Client: The residue that stands out at this site is a glutamate on a target helix, which several side chains of the starting nanobody reach at once. The target is a HicA-like toxin from Puppervirus, and the sequence may be only one domain of it.

Target sequence: MAVSTSRSKEVRSLVEAIEAAGGVVKRSGRAGHLKVYHGETGRFLGSVACMPNEYRNLRNTVSILRRNGLADLRWKP

Starting nanobody sequence: QVQLQESGGGLVQAGDSLRLSCAASGRTVIILFTGWFRQAPGKEREFVAGIISYNNRAHYADFVKGRFTISRDNVKNTVYLQMNSLKPEDTAVYYCAALASLLDDSGDRLEYYWGQGTQVTVSS

Predicted complex (target, then binder):
């Protein structure tokens, strides 16, 4: 089943965009989610699902992260 | 129990270069991001540069304007700040700080751990 591979590429590209915008990403060991922090302040900004079911979930995550502190976050899957 | 030790500060003339080092020691869980901050007398501490540990992606404050470069030596577990074309307004105490996950916590919390600082003084 190749769907998880496609989702993995999208999550990896989102992580790169988050880091370019000044975010720091940590994998949560219990939840299977990636946690996003602001690099300069250390403040928690939100989470990214490791295996999202839909592309829209990642778009919503981008919007949340921008509102919460990564104003320059741009993601082009 | 993360210990951060800065070194490499000193007194230099405008236009000179310095390289600051930040060595991490002690009991460490995971350092995700190491940053340099600075504080001049009477001013608030401000971000200078930071680097993501696993891929060495660097971030710089706007005032750096290409004069400083942050880097990491994975073998020595040391982060460097190469400061070129120094100006008197760069005079400050420079602090190394690490955003790290606690040793016994697989959860969501990261904390900043701070060094004691190293003085950089740039004379005209």
């Amino acid at each position: 089943m190749a769907v998880s591979t496609s989702r993995s590429k999208e999550v990896r590209s989102l992580v790169e965009a988050i880091e370019a915008a000044g975010g720091v990403v940590k994998r949560s060991g219990r939840a299977g989610h990636l946690k996003v922090y602001h690099g300069e302040t250390g403040r928690f900004l939100g989470s990214v699902a490791c295996m999202p079911n839909e592309y829209r979930n990642l778009r919503n995550t981008v919007s949340i992260l921008r509102r919460n502190g990564l104003a320059d976050l741009r993601w082009k899957p | 129990q993360v210990q951060l030790q800065e070194s490499g500060g000193g007194l230099v003339q405008a236009g000179d270069s310095l390289r600051l080092s930040c060595a991490a020691s002690g009991r460490t869980v995971i350092i995700l991001f190491t940053g340099w901050f600075r504080q001049a007398p009477g001013k608030e501490r401000e971000f200078v540069a930071g680097i993501i540990s696993y891929n060495n992606r660097a971030h710089y404050a706007d005032f750096v304007k290409g004069r400083f470069t942050i880097s990491r030596d994975n073998v020595k577990n040391t982060v460097y700040l190469q400061m070129n074309s120094l100006k008197p307004e760069d005079t400050a105490v420079y602090y190394c700080a690490a955003l790290a996950s606690l040793l016994d916590d697989s959860g969501d919390r990261l904390e900043y751990y701070w060094g004691q600082g190293t003085q950089v003084t740039v004379s005209s």

What surrounds that glutamate?

Consultant: It is target Glu19, counting straight along each chain. Binder Tyr54, Asn55 and Arg57, all in CDR2, reach its side chain. CDR3 covers the neighbouring strands, with Asp108 at target Lys35, Leu110 on Lys26 and Tyr37, and Tyr112 at Gly39, Thr41 and Gly42. Every structure and every effect on binding discussed here is the output of a structure prediction model, not of a laboratory experiment.

Client: Start with CDR2. What about Tyr54Phe?

Consultant: Tyr54 hydrogen-bonds to target Glu19. The predicted effect is strongly negative, so Tyr54 stays. The model cannot place Phe54 reliably. A likely reason is that phenylalanine lacks the hydroxyl and has nothing polar to offer the glutamate.

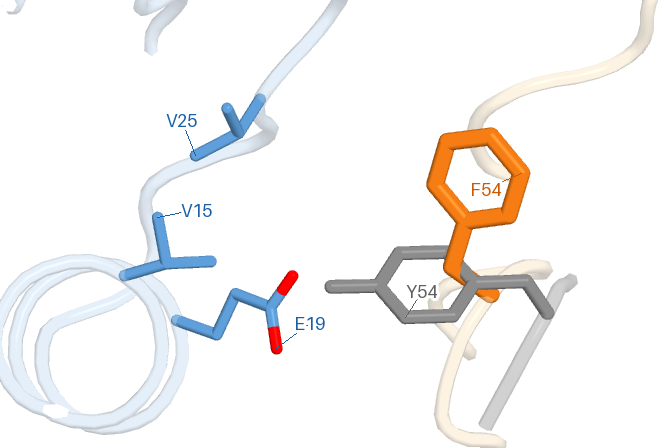
Tyr54Phe laid onto the earlier design's pose, with the old side chain in gray, the new one in orange and target Val15, Glu19 and Val25 in blue. These views use one predicted model apiece and draw its polar contacts as dashes; the discussion ignores those that don't recur across predictions.

Client: Next is Arg57Val, also in CDR2.

Consultant: Arg57 forms a salt bridge with target Glu19 and rests against Ala20. Here the predicted effect is neutral, and the arginine is kept. Val57 has only marginal contact with Glu19 and Ala20. Perhaps the other CDR2 residues at Glu19 make up for the lost charge.

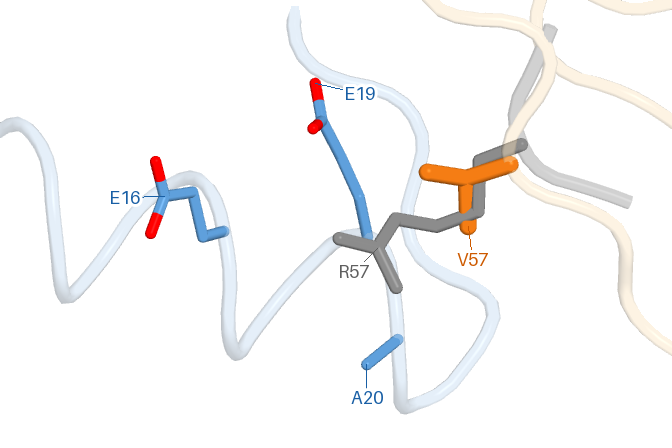
Arg57Val beside target Glu16, Glu19 and Ala20.

Client: Back to position 54, this time with Tyr54Arg.

Consultant: The residue being replaced is again the tyrosine with its hydrogen bond to target Glu19. The predicted effect is positive, and Arg54 is carried forward in the best design so far. It forms a salt bridge with Glu19, and opposite charges probably suit this acidic spot better than a neutral hydroxyl.

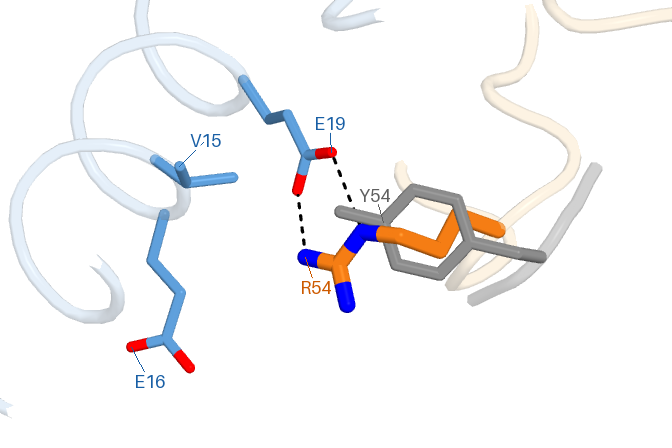
Tyr54Arg beside target Val15, Glu16 and Glu19.

Client: The next round makes four substitutions on that design: Ile52Pro and Arg57Lys in CDR2, Gly107Leu and Asp108Glu in CDR3.

Consultant: Ile52 lies against target Glu19, and Arg57 touches Glu19 and Ala20. Gly107 makes a backbone hydrogen bond to Lys26. Asp108 has a salt bridge with Lys35 and a backbone hydrogen bond to Tyr37. The predicted effect is strongly negative, and none of the four is kept. No new contact can be read with confidence. Proline's rigidity or leucine's bulk in place of glycine could be to blame, but the round cannot separate them.

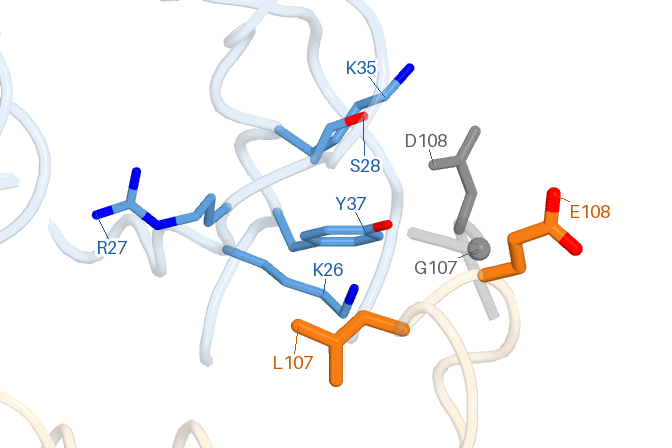
Asp108Glu and Gly107Leu laid onto the earlier design's pose, with target Lys26, Ser28, Lys35 and Tyr37.

Client: Another set of four: Asn55Phe, Leu99Thr, Gly107Ala and Tyr112Ile.

Consultant: Asn55 hydrogen-bonds to target Glu19, Leu99 sits on Gly42, and Gly107 bonds to Lys26 through its backbone. Tyr112 hydrogen-bonds to the backbone of Gly39 and covers Thr41 and Gly42. For the set, the predicted effect is strongly negative, and the best design so far is unchanged. Phe55 still touches Glu19, and Thr99 gains a hydrogen bond to the backbone of Gly39. Ala107 has no steady contact, however, and Ile112 keeps only Thr41. Isoleucine has no hydroxyl to replace tyrosine's, which may be part of the loss.

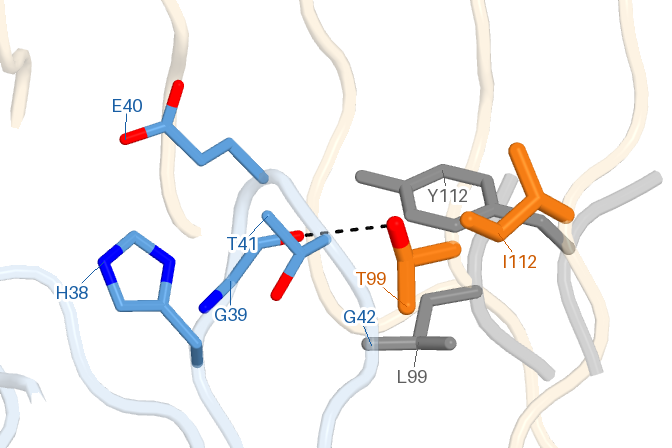
Tyr112Ile and Leu99Thr near target Gly39, Thr41 and Gly42.

Client: What does a single CDR1 substitution do, Val29Ser?

Consultant: Val29 has no steady contact with the target. Even so, the predicted effect is negative, and the valine remains. Ser29 touches nothing on the target either, but Tyr112 loses its contacts with target Thr41 and Gly42. Swapping a greasy residue for a polar one may disturb the binder itself, though the contacts do not show how.

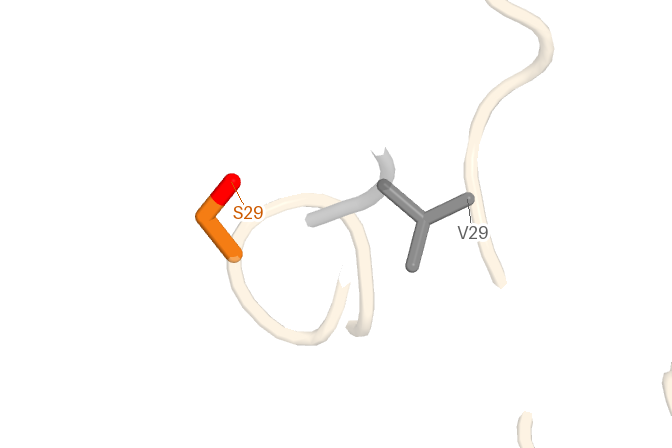
Val29Ser, with the old binder laid onto the new pose and no target residue close enough to draw.

Client: And Asn56Ser in CDR2?

Consultant: Asn56 also lacks a steady target contact. The predicted effect is neutral, and the substitution is not adopted in this round. Ser56 makes no contact either, which fits a small polar exchange away from the interface.

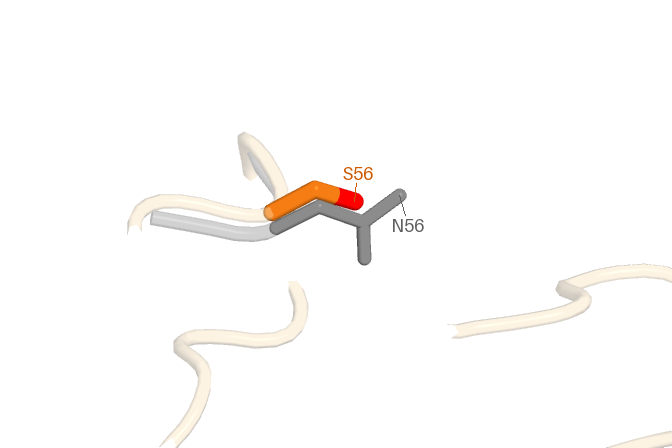
Asn56Ser, with no target residue close enough to draw.

Client: Now four together: Phe33Tyr in CDR1, Arg54His in CDR2, and Leu99Asp and Ser106Arg in CDR3.

Consultant: Phe33 lies on target Val24 and Gly39, Arg54 holds its salt bridge with Glu19, Leu99 covers Gly42, and Ser106 only grazes Gly29. The predicted effect is strongly negative, and all four are dropped. The model offers no dependable pose. Histidine is a weaker positive partner for Glu19 than arginine, and Asp99 puts a charge where a greasy side chain was. Either could matter, and neither is isolated.

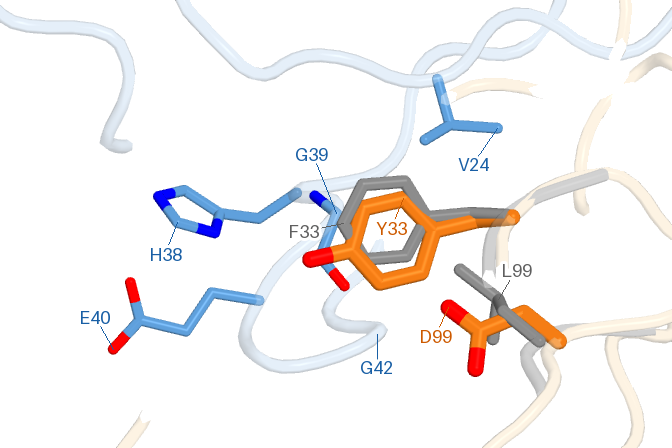
Phe33Tyr and Leu99Asp laid onto the earlier design's pose, with target Val24, Gly39, Glu40 and Gly42.

Client: Tyr112Ala comes alone. What does it do?

Consultant: It removes the side chain that hydrogen-bonds to the backbone of target Gly39 and covers Thr41 and Gly42. The predicted effect is strongly negative, so Tyr112 stays. Ala112 has no reliable placement. Alanine has neither the ring nor the hydroxyl, so both kinds of contact would be expected to go.

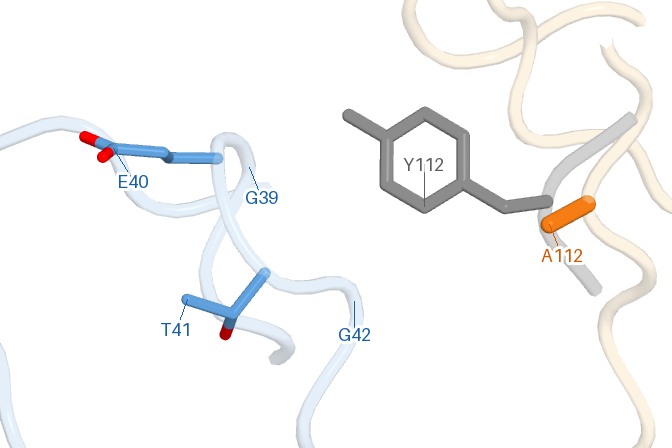
Tyr112Ala laid onto the earlier design's pose, with target Gly39, Glu40, Thr41 and Gly42.

Client: Leu99Asn, also alone?

Consultant: Leu99 rests on target Gly42. The predicted effect is negative, and leucine is retained. Asn99 does gain a hydrogen bond to the backbone of Gly39, and Phe33, Ile52 and His59 pick up contacts with Glu40, Val24 and Ala21. In exchange, Tyr112 loses its own bond to Gly39 and its contact with Gly42, and Leu32 loses Lys26. The new polar contact probably does not repay those losses.

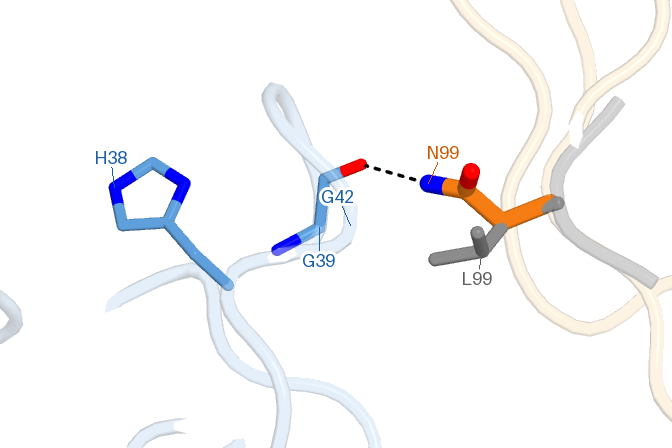
Leu99Asn near target His38, Gly39 and Gly42.

Client: In CDR1, Ile31Val.

Consultant: Ile31 has no steady contact with the target. The predicted effect is neutral, and isoleucine stays. Val31 makes no contact either. The modelled salt bridge between binder Asp108 and target Lys35 disappears, without a visible penalty. The two side chains are both greasy and close in size, which probably explains the small consequence.

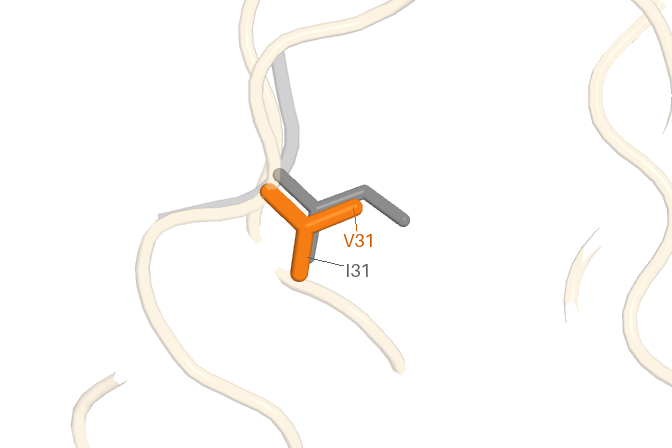
Ile31Val, with no target residue close enough to draw.

Client: Then Leu110Phe in CDR3.

Consultant: Leu110 covers target Lys26 and Tyr37. The predicted effect is negative, so leucine is kept. Phe110 touches the same two residues, and Tyr112 even gains Glu40, so the contacts do not explain the result. The larger ring may simply fit less well.

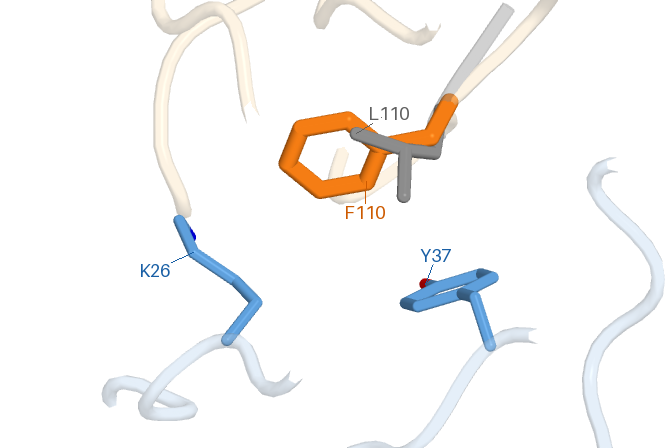
Leu110Phe beside target Lys26 and Tyr37.

Client: Four more at once: Phe33Asp, Ile52Ser, Asp108Tyr and Tyr112Phe.

Consultant: Phe33 touches target Val24 and Gly39, and Ile52 touches Glu19. Asp108 pairs with Lys35 and bonds to Tyr37 through its backbone, while Tyr112 holds Gly39, Thr41 and Gly42. The predicted effect is strongly negative, and the best design so far stands. None of the new side chains is placed with confidence. Greasy contacts, a charge and a hydroxyl are all given up together, so the loss cannot be pinned on one of them.

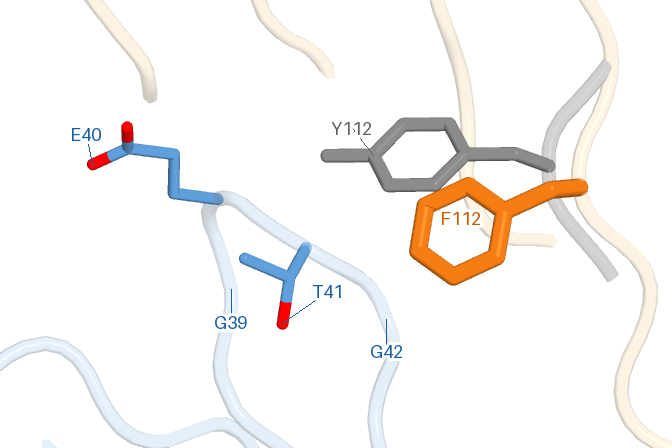
Tyr112Phe laid onto the earlier design's pose, with target Gly39, Glu40, Thr41 and Gly42.

Client: How about Arg57Ser, Gly107Gln, Leu110Ile and Tyr112Ile?

Consultant: Arg57 touches target Glu19 and Ala20, Gly107 bonds to Lys26 through its backbone, Leu110 covers Lys26 and Tyr37, and Tyr112 holds Gly39, Thr41 and Gly42. The predicted effect is strongly negative, and nothing is carried forward. The resulting pose is too uncertain to interpret. Losing tyrosine's hydroxyl is a plausible contributor, but three other changes come with it.

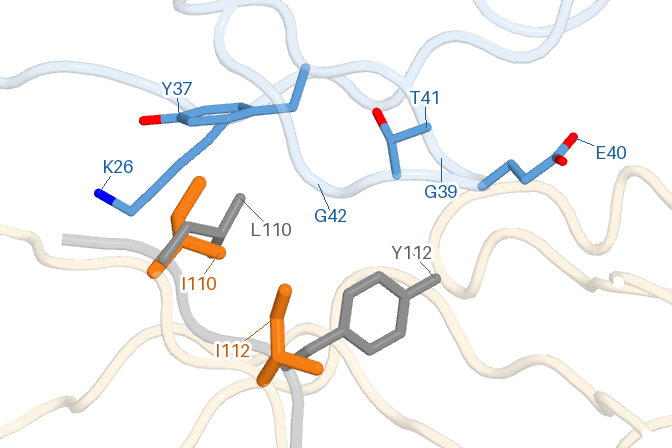
Leu110Ile and Tyr112Ile laid onto the earlier design's pose, with target Lys26, Tyr37, Gly39 and Thr41.

Client: The following round combines Ile52Pro, Arg54Glu, Arg57Ile and Leu99Phe.

Consultant: Three of these residues meet target Glu19: Ile52 by contact, Arg54 by salt bridge, and Arg57 by contact that extends to Ala20. Leu99 sits on Gly42. The predicted effect is strongly negative, and all four are set aside. No trustworthy contacts emerge. Glu54 would face Glu19 with a like charge, which should repel, though the other substitutions may contribute.

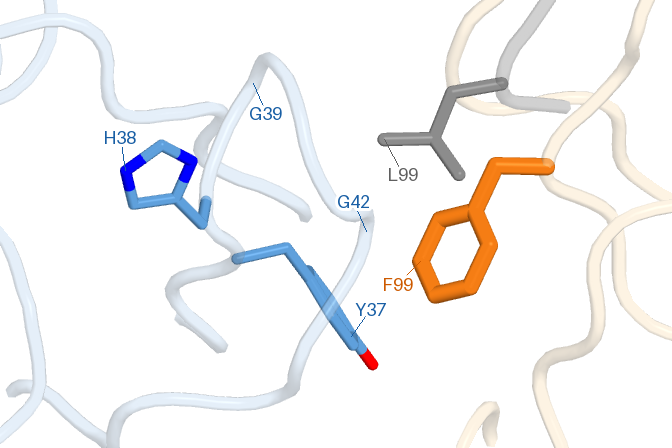
Leu99Phe near target Tyr37, His38, Gly39 and Gly42.

Client: And Ile52Val, Arg54Leu, His59Arg and Asp108Thr together?

Consultant: Ile52 touches target Glu19, and Arg54 pairs with it. His59 hydrogen-bonds to the backbone of Glu19 and touches Ala20 and Gly22. Asp108 pairs with Lys35 and bonds to Tyr37 through its backbone. The predicted effect is strongly negative, leaving the best design so far in place. The new residues have no settled positions. Leu54 and Thr108 each remove a charge that faces an opposite one, a likely but unproven cause.

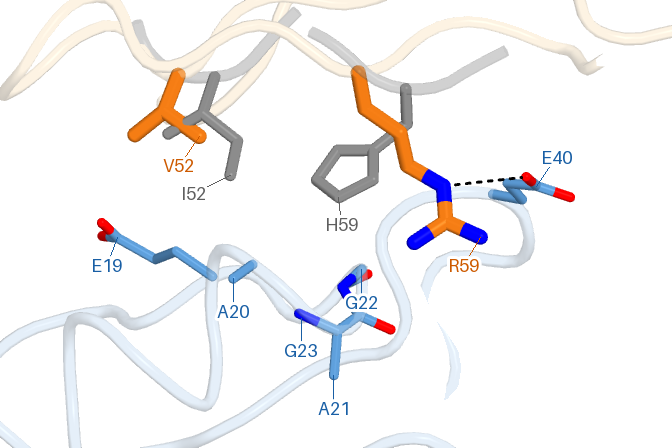
His59Arg and Ile52Val near target Glu19, Ala20, Gly22 and Glu40.

Client: Next, Asn55Thr with three CDR3 substitutions, Leu103Pro, Ser106Asp and Gly107Ser.

Consultant: Asn55 hydrogen-bonds to target Glu19, Leu103 has no steady contact, Ser106 grazes Gly29, and Gly107 bonds to Lys26 through its backbone. The predicted effect is neutral, and the set is not adopted. Thr55 scarcely meets Glu19, although Arg54 gains extra contact there. Asp106 adds a backbone hydrogen bond to Lys35, and the backbone of Ser107 bonds to both Lys26 and Lys35. The gains and losses may cancel.

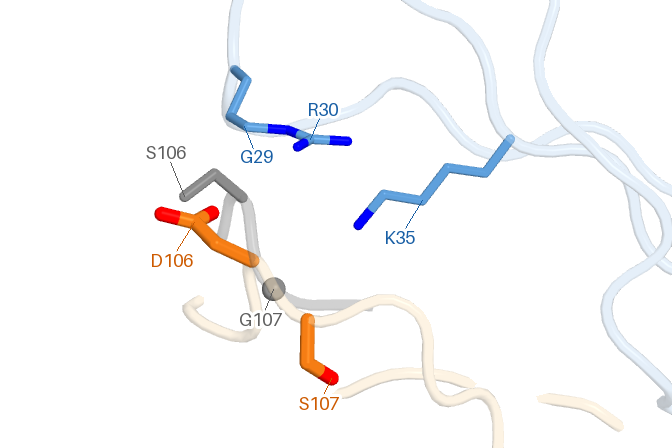
Gly107Ser and Ser106Asp near target Gly29, Arg30 and Lys35.

Client: What of Ser53Trp, Asn55Ser, Asn56Ser and Leu103Ala?

Consultant: Of the four original residues, only Asn55 has a steady contact, its hydrogen bond to target Glu19. The predicted effect is positive, and all four substitutions join Arg54 in the best design so far. Ser55 keeps the bond to Glu19, while Trp53, Ser56 and Ala103 make no steady contact. Elsewhere, Ile52 gains target Val24 and Tyr112 gains Glu40. Asn56Ser is neutral alone, but the round does not show which of the others helps, or whether they act together.

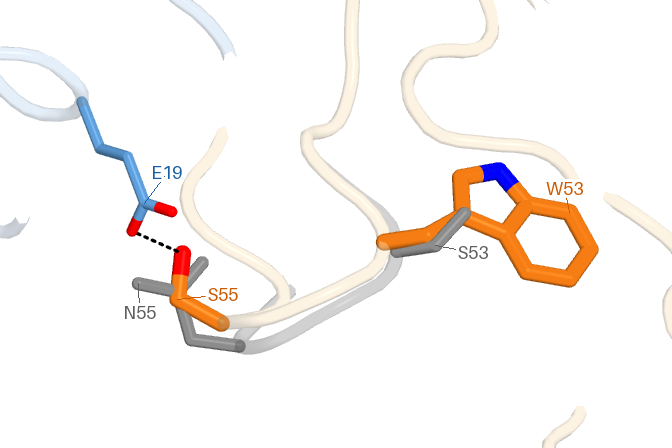
Asn55Ser and Ser53Trp near target Glu19.

Client: On that design, Arg54Tyr.

Consultant: This takes away the arginine that touches target Glu19 and forms a salt bridge with it. The predicted effect is negative, and Arg54 remains. Tyr54 hydrogen-bonds to Glu19, touches Val25 and bonds to its backbone. Even with more contacts, it lacks the positive charge, which is probably what counts beside this glutamate.

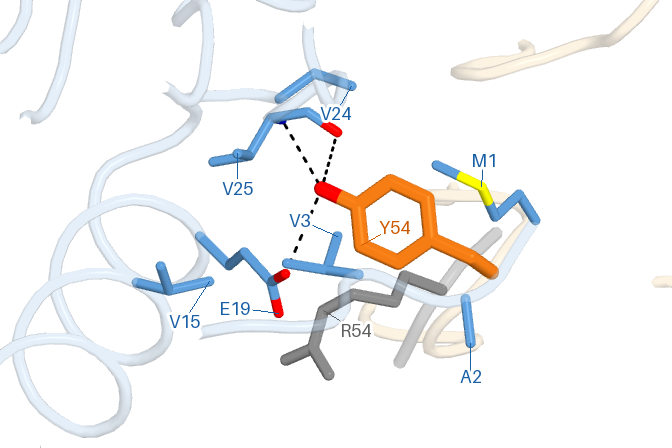
Arg54Tyr near target Val15, Glu19, Val24 and Val25.

Client: Which sequence stands at the end, and how does it differ from the start?

Consultant: The overall best carries Ser53Trp, Tyr54Arg, Asn55Ser, Asn56Ser and Leu103Ala. Against the starting design, the predicted effect is strongly positive, with moderate confidence in the modelled interface.

Final nanobody sequence: QVQLQESGGGLVQAGDSLRLSCAASGRTVIILFTGWFRQAPGKEREFVAGIIWRSSRAHYADFVKGRFTISRDNVKNTVYLQMNSLKPEDTAVYYCAALASLADDSGDRLEYYWGQGTQVTVSS

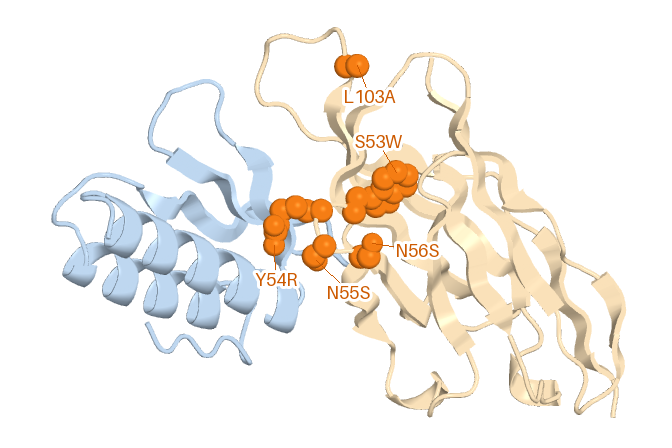
The whole final complex, with the target in pale blue, the binder in pale orange and the side chains that differ from the start as orange spheres.

Client: So what does this target want from a binder?

Consultant: The predictions favor a positive charge at binder position 54, facing target Glu19. Arginine is preferred to tyrosine in two separate comparisons, and phenylalanine does much worse than tyrosine. Position 55 seems to suit a small polar residue that can bond to Glu19, though it was only ever changed in groups. Arg57 looks less critical, since valine is tolerated there in the starting design.

In CDR3, Tyr112 is the clearest anchor, offering both a ring and a hydroxyl to Gly39, Thr41 and Gly42. Alanine there is strongly disfavored. Leucine is preferred at 99 over asparagine and at 110 over phenylalanine, so avoid trading these greasy contacts for a polar group or a larger ring. An acid at 108 makes sense opposite Lys26 and Lys35, but its replacements were tested only in groups.

The same doubt covers Phe33, Ile52, His59 and Gly107: most groups that alter them do badly, yet no single change is isolated. Away from the contacts, Val29 is better left alone, while small exchanges at 31 and 56 appear harmless.